# Fitting an antibody to the palB MIT domain

How does a binder cover a surface that is both greasy and charged? The helices of the MIT domain of the calpain-like protease palB, from Emericella nidulans, set leucine, isoleucine and methionine among acidic residues and lysines. Burying the nonpolar groups is favourable, but stripping water from their charged neighbours has a cost.

The target sequence: MSRTSSAPSQKSLISRALKAERDVITASSQSQALDAAIDAAEHYMKALALTSSSKDRNVLDAKCKEWLTRAEKIKGSEDWRSVA

The starting binder, an antibody Fv: VH: EVQLVQSGAEVKKPGSSVKVSCKASGYIFNLFSMHWVRQAPGQGLEWIGEIILYIDKINYNQKFKDRATLTVDKSTSTAYMELSSLRSEDTAVYYCARAGLHRGGRYAFDIWGQGTLVTVSS VL: DIQMTQSPSSVSASVGDRVTITCKASQGISYFLAWYQQKPGKSPKLLIYAANNLASGVPSRFSDSGSGTDFTLTISSLQPEDFATYFCQQDRRTPWTFGGGTKVEIK

The two are predicted to dock like this:
Amino acid sequence: MSRTSSAPSQKSLISRALKAERDVITASSQSQALDAAIDAAEHYMKALALTSSSKDRNVLDAKCKEWLTRAEKIKGSEDWRSVA
Amino acid sequence: EVQLVQSGAEVKKPGSSVKVSCKASGYIFNLFSMHWVRQAPGQGLEWIGEIILYIDKINYNQKFKDRATLTVDKSTSTAYMELSSLRSEDTAVYYCARAGLHRGGRYAFDIWGQGTLVTVSS
Amino acid sequence: DIQMTQSPSSVSASVGDRVTITCKASQGISYFLAWYQQKPGKSPKLLIYAANNLASGVPSRFSDSGSGTDFTLTISSLQPEDFATYFCQQDRRTPWTFGGGTKVEIK
């Protein structure tokens, strides 16, 4: 990461996505879980934009889709904790 | 810059079909959903359906299920809406719209196409 | 289907007035409500999402209150550029549905 407020690196974005994944597990409300799942997807999407390797892009694309899908499930469930 | 650019206005006869295109640019097309909404003159907004690209799922408003067909061409980042068996009541502006990926507002329509007027008259 | 009932259908107001528009859902939608502004001949523009979040670039005179089924859009001091039609929309469950609209016009 830059020593100033510059754009985050691919590695930093993946680290932020992993933290957001953990935040889904510890969420205390549907809103918190949904926001964390969206954060994970968004960080993976930003990391994908910085990635040129075909193999690495496929992994990040799959992770982004996974968390978008989880967000859809969290939004649509009365028992959001069981699907988080 | 995120943009949705739609095909031009169309004049159709009753009983025919129309296919409206919506070309997306400035974002990763396959990681969002695309929606179609219409507005008859002087009227409100009516949701036709959606394609959720990241799970390849299409949902239709039941009102349109037998006449509307939503498709995409992922290679050109273009969405299409076809409406068949047109009636005069189908005269409307047809919009494509992207559902946003925003914290707290992840499914509101944050980007809209410019609209395509479809006029159905004999 | 979730019905969205919006009132009033129109309001005549002057620059500087406080304007309120209500939106009622036929079923609970939690905070899954958005507001749009539409000017004649233009596409709708997102103002508010998830009930109480301003979209980027939207002035702070716009606000929402409410949750569940009853929501109110407030324009605290009407400006000339605010004369438009306003729509609410629920995004809790498909089909996504809109209120009938409220036209805010110059008195």
């Amino acid at each position: 990461m830059s020593r100033t407020s510059s754009a985050p690196s691919q590695k930093s974005l993946i680290s932020r996505a992993l933290k957001a994944e953990r935040d889904v597990i510890t969420a205390s409300s549907q809103s918190q879980a949904l926001d964390a799942a969206i954060d994970a997807a968004e960080h993976y999407m930003k990391a994908l934009a910085l990635t040129s390797s075909s193999k690495d892009r496929n992994v990040l694309d799959a992770k982004c889709k996974e968390w978008l899908t989880r967000a859809e499930k969290i939004k649509g469930s009365e028992d959001w904790r069981s699907v988080a | 810059e995120v943009q949705l650019v739609q095909s031009g206005a169309e004049v159709k006869k009753p009983g025919s079909s129309v296919k409206v295109s919506c070309k997306a640019s400035g974002y990763i097309f396959n990681l969002f959903s695309m929606h179609w909404v219409r507005q008859a003159p002087g009227q409100g907004l009516e949701w036709i359906g959606e394609i959720i690209l990241y799970i390849d799922k299409i949902n239709y408003n039941q009102k349109f299920k037998d006449r509307a067909t939503l498709t995409v061409d992922k290679s050109t980042s273009t969405a299409y809406m076809e409406l068949s068996s047109l009636r005069s009541e189908d005269t409307a502006v047809y919009y494509c719209a992207r559902a946003g990926l925003h914290r707290g507002g992840r499914y509101a329509f944050d980007i809209w196409g410019q609209g395509t007027l479809v006029t159905v008259s004999s | 289907d979730i019905q969205m009932t919006q009132s009033p259908s129109s309001v005549s107001a002057s620059v500087g007035d406080r304007v309120t528009i209500t939106c009622k859902a036929s079923q609970g939608i939690s905070y899954f409500l958005a507001w749009y502004q539409q000017k004649p001949g233009k596409s709708p523009k997102l103002l508010i999402y998830a009930a109480n979040n301003l979209a980027s670039g939207v002035p702070s005179r716009f606000s929402d209150s409410g949750s569940g089924t009853d929501f109110t859009l407030t324009i605290s001091s009407l400006q000339p550029e605010d004369f438009a039609t306003y729509f609410c929309q629920q995004d809790r469950r498909t089909p996504w549905t809109f209120g009938g609209g409220t036209k805010v016009e110059i008195k």

Numbering is sequential along each chain and follows no antibody scheme. Structures and binding effects alike are computed, not measured, so they may be mistaken.

## The target's K75 and the helical face beside it

Does light-chain F32→H + D91→N favour binding or disfavour it? Neither, the prediction suggests, so the starting design remains the parent, the best so far and the base for each new round. Histidine keeps the phenylalanine's contact with target K75 but loses target L34. Asparagine keeps a backbone hydrogen bond to K75 and gives up the salt bridge. Together, these losses appear tolerable.

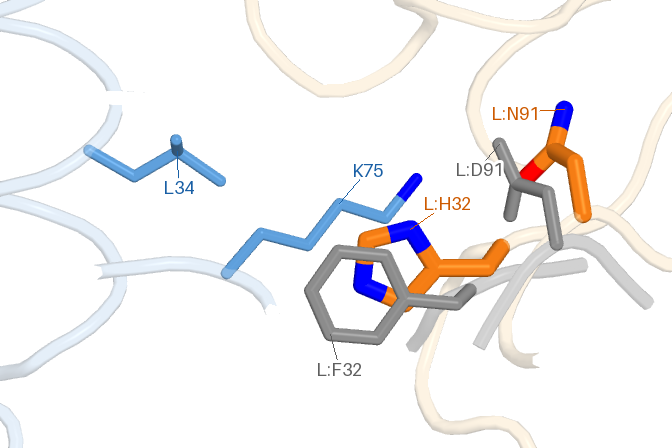
Light-chain F32→H + D91→N beside target L34 and K75, with old side chains in gray, new ones in orange and target residues in blue. The close-ups each come from a single predicted structure, whose polar contacts are dashed; some don't hold up in repeat predictions, and the text doesn't count them.

True or false: heavy-chain L101→I would outperform the parent. False, the two are predicted to tie, and leucine stays. In CDR-H3, leucine rests against target I38 and M45, whereas isoleucine meets M45 and L68. One hydrophobic contact plausibly stands in for another.

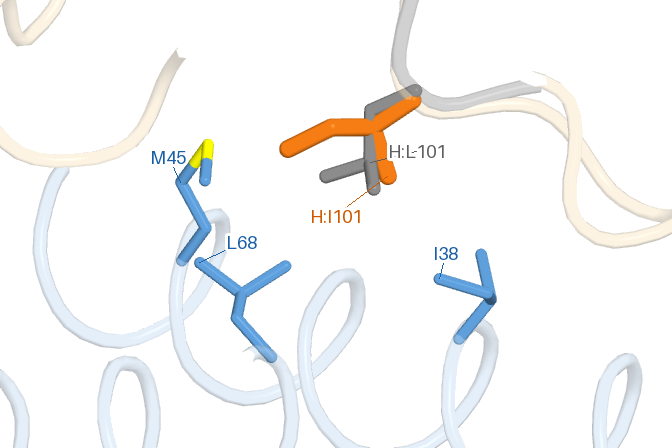
Heavy-chain L101→I with target I38, M45 and L68.

How would you describe the impact of heavy-chain Y54→K + Y107→E? Strongly negative, by prediction. In the parent, heavy-chain Y54 lies across target K65, L68 and E72 and hydrogen-bonds to E72, while heavy-chain Y107 leans on target K75. The variant cannot be placed reliably, so its contacts are unknown. Trading rings for flexible, charged chains probably costs packing, but neither mutation can be singled out.

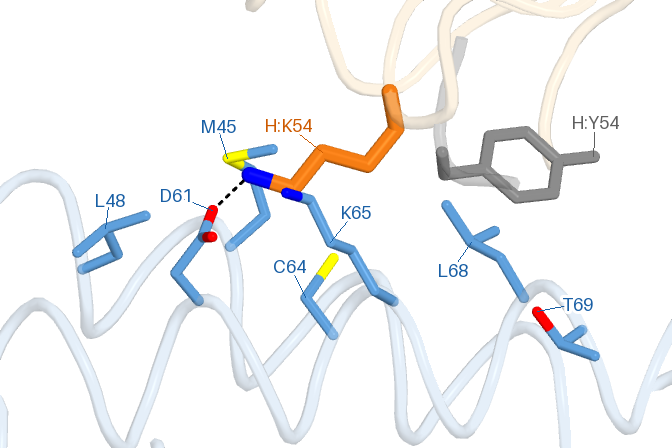
Heavy-chain Y54→K with target residues including K65, L68 and T69.

Light-chain D91→N alone: good idea or bad idea? Good, with a slight rise in predicted affinity, and it becomes the parent. This CDR-L3 residue again loses its salt bridge to target K75 and keeps its backbone hydrogen bond. A neutral amide may be cheaper to take out of water, though no new contact explains the gain.

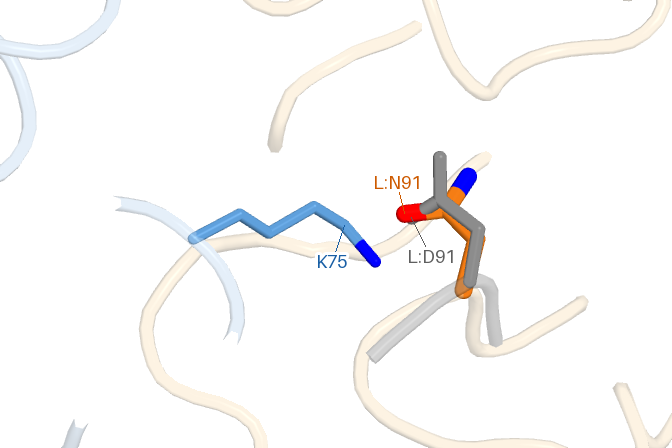
Light-chain D91→N beside target K75.

## Around the target's L34

Does heavy-chain R106→Y + light-chain Y31→N favour binding or disfavour it? Neither, as modelled, and the parent stands. The heavy-chain arginine touches target I38; tyrosine keeps that contact, adds target L34 and D35, and hydrogen-bonds to S31 and D35. Meanwhile the light-chain asparagine only grazes target S31, which the old ring covers. A gain and a loss may cancel, or both may be minor.

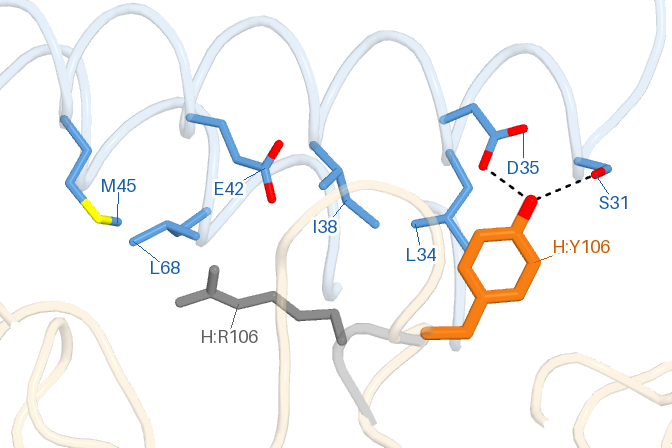
Heavy-chain R106→Y with target residues including S31, L34, D35 and I38.

True or false: light-chain F32→Q would outperform the parent. False, it is expected to underperform. Glutamine hydrogen-bonds to the side chain and backbone of target K75 but loses the ring's contact with target L34. Light-chain R92 also loses its bond to the K75 backbone. Since histidine is tolerated alongside light-chain D91→N without touching L34, a flat ring may matter more here than that particular contact.

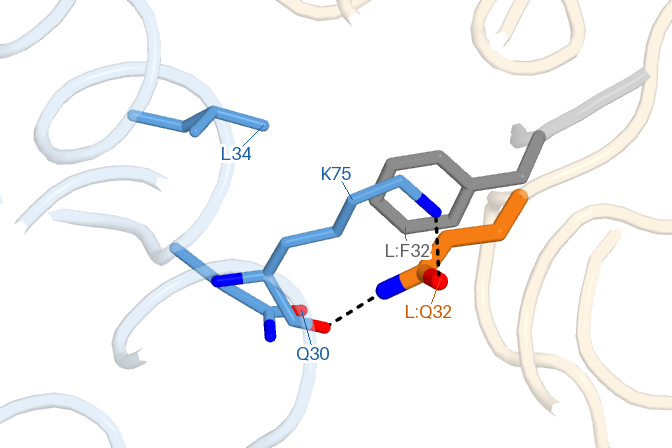
Light-chain F32→Q with target Q30, L34 and K75.

## The target's E72 and K75

How would you describe the impact of heavy-chain I52→K + light-chain N91→D? Slightly positive in the prediction, and both are carried forward. In CDR-H2, isoleucine hardly reaches target E72, whereas lysine lies against it and forms a salt bridge. The light-chain mutation restores the starting aspartate, here with only its backbone bond to target K75. The opposite swap is mildly favourable on its own, so the lysine is the likelier source of the gain.

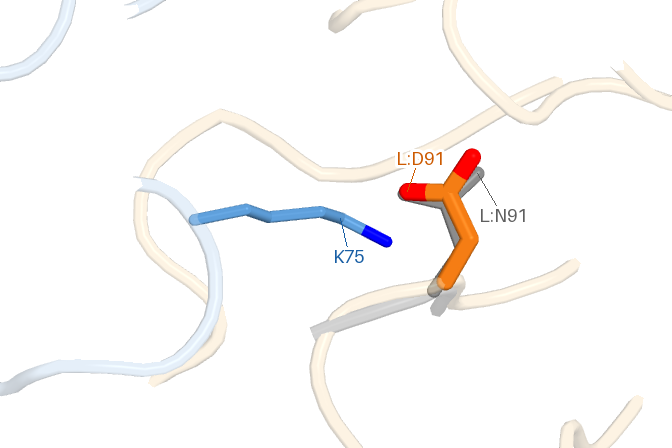
Light-chain N91→D beside target K75.

## CDR-H1 and CDR-H2 across the helices

Does heavy-chain F32→Y favour binding or disfavour it? It favours predicted binding, and tyrosine joins the parent. Both rings sit on target M45, and the hydroxyl has no evident target partner. Elsewhere, heavy-chain L31, I55 and L101 pick up target L68, T69 and E72 respectively, while some other contacts lapse. The loops may settle more comfortably, but the local contact does not explain the result.

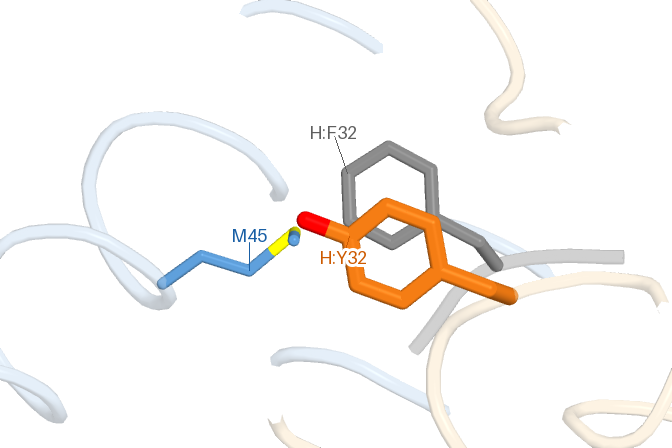
Heavy-chain F32→Y beside target M45.

True or false: heavy-chain N30→S + K52→I would outperform the parent. Probably false, as the prediction leans towards weaker binding. Asparagine only brushes target K65, and serine is similarly marginal near target D61 and K65. Isoleucine gives up the salt bridge with target E72, which looks the more likely cost, although the pair does not isolate it.

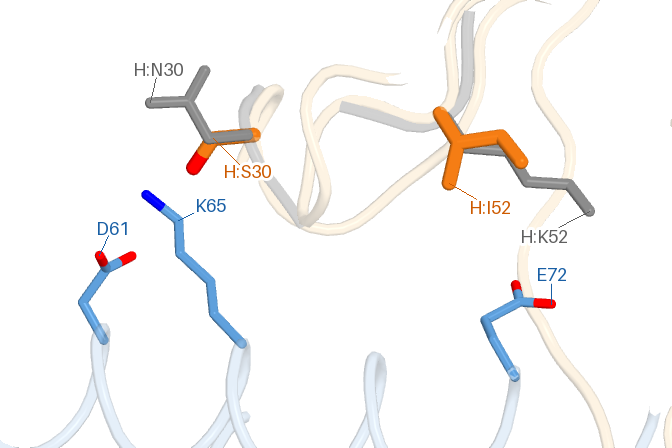
Heavy-chain N30→S + K52→I with target D61, K65 and E72.

Heavy-chain L31→Y: good idea or bad idea? Probably bad, with predicted binding appearing to drop. Leucine nestles among target M45, C64, K65 and L68. Tyrosine keeps these, reaches target L48 and hydrogen-bonds to D61, but the binder shifts, and heavy-chain I28 and I55 come off target L48 and T69. The ring may be too bulky to fit without displacing other residues.

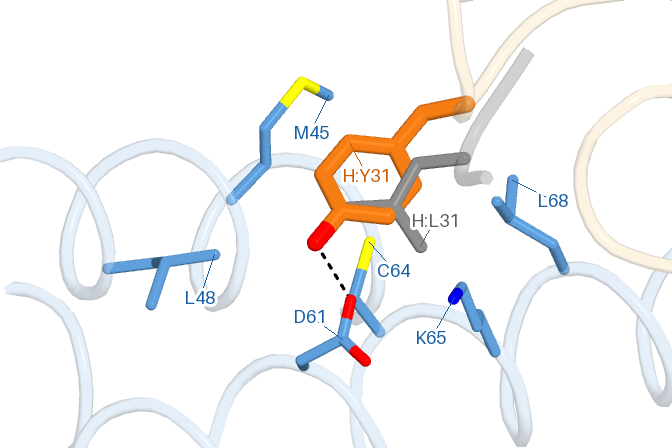
Heavy-chain L31→Y with target M45, L48, D61, C64, K65 and L68.

How would you describe the impact of heavy-chain I28→L + Y54→V? Very negative, as computed. Leucine fails to keep the isoleucine's hold on target L48. Valine touches target M45 and L68 but loses the tyrosine's packing and hydrogen bond with E72. The binder moves, taking heavy-chain L31 away from target C64, K65 and L68. Either mutation could contribute.

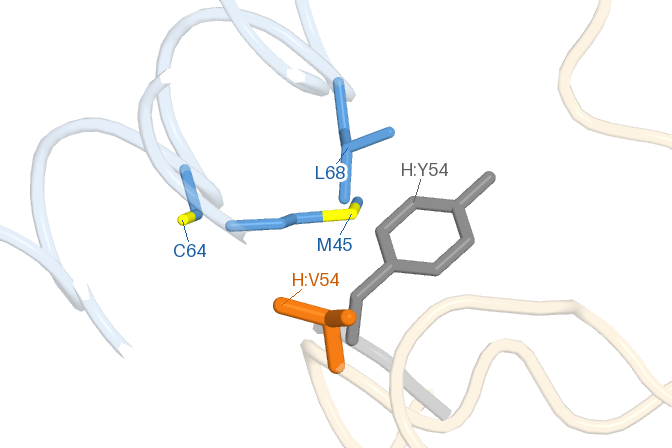
Heavy-chain Y54→V with target M45, C64 and L68, the old binder overlaid on the new pose.

Is heavy-chain I55→Q a good idea or a bad one? Bad, because predicted binding falls. Isoleucine rests on target T69, while glutamine hydrogen-bonds to T69 and E72. Heavy-chain I28 and L31 also lose target L48 and L68. The new bonds may merely replace those that the amide makes with water, leaving the lost packing unpaid.

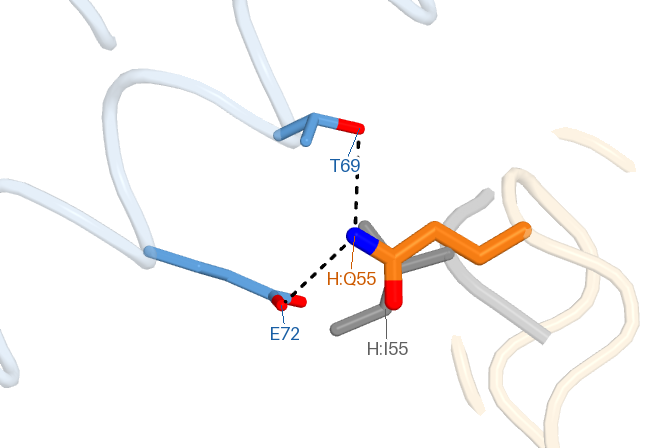
Heavy-chain I55→Q with target T69 and E72.

## The target's D35 and D39

Does heavy-chain Y32→L + R103→Y favour binding or disfavour it? It disfavours modelled binding by a wide margin. Leucine, like the tyrosine it replaces, touches target M45. In CDR-H3, however, the arginine's salt bridges to target D35 and D39 give way to a tyrosine that only skims target E42, and the binder shifts. Losing the charge pairing is a plausible cause, but the smaller CDR-H1 side chain may share the blame.

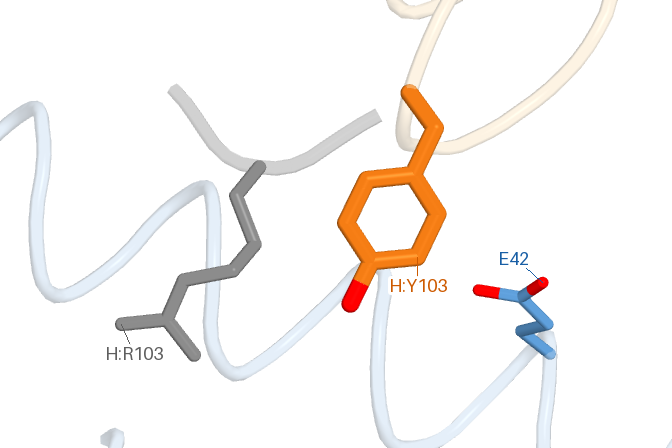
Heavy-chain R103→Y near target E42, the old binder overlaid on the new pose.

## The heavy-chain loops around the target's L68

True or false: heavy-chain L31→V + I55→Q would outperform the parent. False, it is predicted to fall far short. Valine keeps target M45, C64 and L68 but lacks the leucine's reach to K65. Glutamine gives up the isoleucine's packing and now scarcely meets target T69 or E72. The loss exceeds that of the glutamine alone, which suggests that the shorter valine adds a cost.

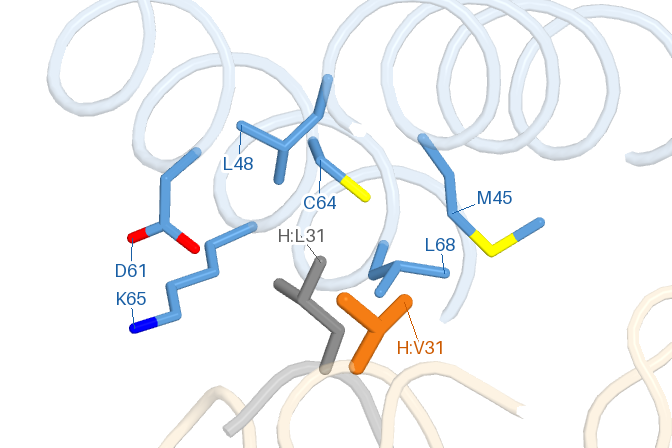
Heavy-chain L31→V with target residues including M45, C64, K65 and L68.

How would you describe the impact of heavy-chain Y54→I? Severely negative, according to the prediction. The parent's tyrosine covers target L68 and E72 and hydrogen-bonds to E72; with isoleucine, no dependable arrangement of the complex emerges. This mutation isolates the position and suggests that hydrophobicity alone is insufficient, though it cannot separate the roles of ring and hydroxyl.

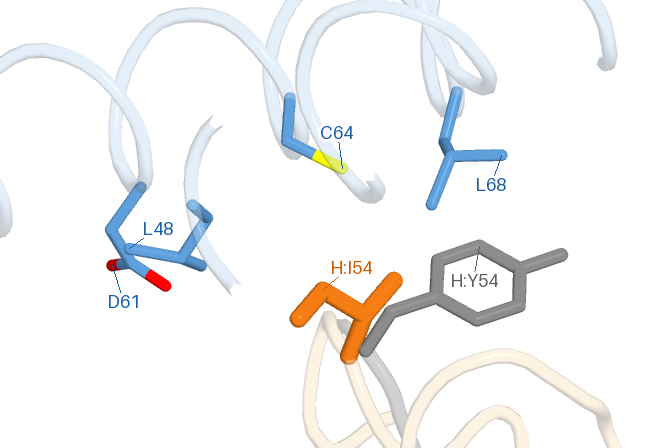
Heavy-chain Y54→I with target L48, D61, C64 and L68, the old binder overlaid on the new pose.

Heavy-chain K52→H: good idea or bad idea? Bad, with a steep drop in predicted affinity. Histidine, shorter and mostly uncharged, loses the salt bridge to target E72 and meets target L68 instead. The binder shifts, and heavy-chain L31 leaves target C64 and K65. Isoleucine also lacks the bridge yet seems less damaging, so the ring's shape or polarity probably adds to the penalty.

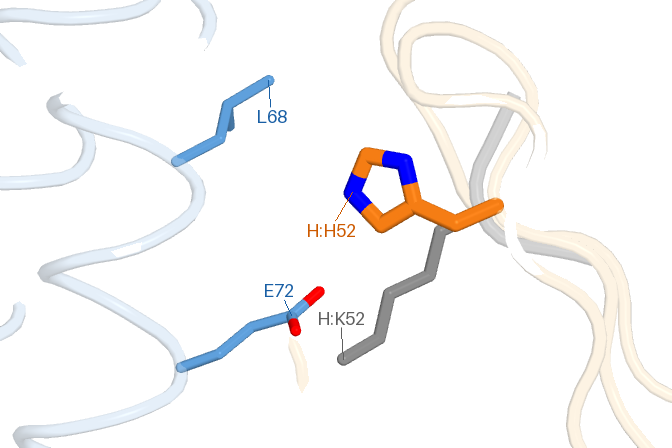
Heavy-chain K52→H with target L68 and E72, the old binder overlaid on the new pose.

Does heavy-chain L101→K favour binding or disfavour it? It is predicted to disfavour it heavily. In this parent, leucine contacts target I38, A71 and E72. Lysine lies against target I38 and L68 without a salt bridge, and the binder moves, shedding CDR-H1 contacts. An unpaired charge on a nonpolar surface is the likely problem, consistent with isoleucine being tolerated here.

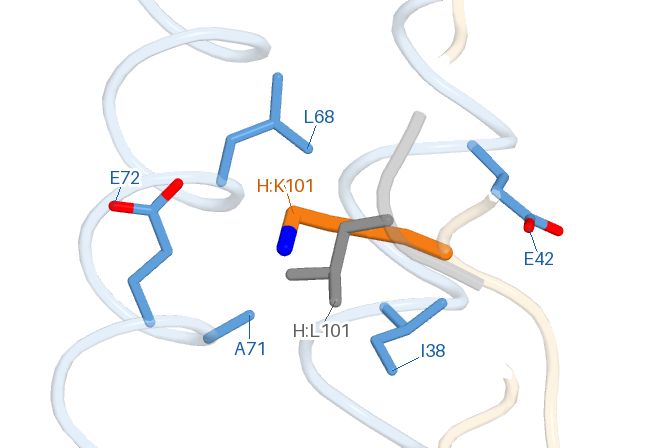
Heavy-chain L101→K with target I38, E42, L68, A71 and E72.

## The whole interface

The best design in the series carries heavy-chain F32→Y + I52→K, with its light chain identical to the starting one. It is predicted to bind far better than the start.

Its sequence: VH: EVQLVQSGAEVKKPGSSVKVSCKASGYIFNLYSMHWVRQAPGQGLEWIGEIKLYIDKINYNQKFKDRATLTVDKSTSTAYMELSSLRSEDTAVYYCARAGLHRGGRYAFDIWGQGTLVTVSS VL: DIQMTQSPSSVSASVGDRVTITCKASQGISYFLAWYQQKPGKSPKLLIYAANNLASGVPSRFSDSGSGTDFTLTISSLQPEDFATYFCQQDRRTPWTFGGGTKVEIK

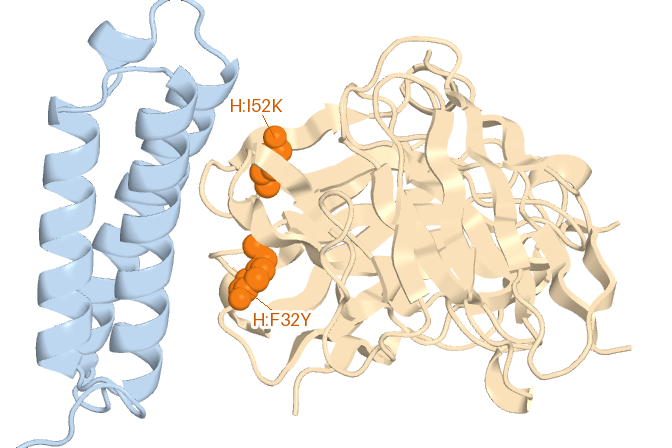
The whole final complex, with the target in pale blue, the binder in pale orange and the side chains of heavy-chain Y32 and K52 as orange spheres.

The predictions favour a well-fitted nonpolar centre. Heavy-chain L31 suits the patch formed by target M45, C64, K65 and L68, and heavy-chain position 101 takes leucine or isoleucine. Heavy-chain I28 and I55 extend the packing to target L48 and T69. Tyrosine is preferred at heavy-chain position 32, over target M45, and especially at heavy-chain position 54, against target L68 and E72.

Around that centre, they favour long, positive side chains facing the target's acids: heavy-chain K52 for E72 and, on less direct evidence, heavy-chain R103 for D35 and D39. Near target K75, a ring appears useful at light-chain position 32, while a salt bridge from light-chain position 91 seems dispensable.

They argue against adding charge to the nonpolar centre, resizing heavy-chain L31, replacing heavy-chain Y54, putting histidine at heavy-chain position 52, or trading packing for glutamine's hydrogen bonds. Be wary of local gains that move the whole binder, since every variant here with a shifted pose is predicted, firmly or tentatively, to bind less well.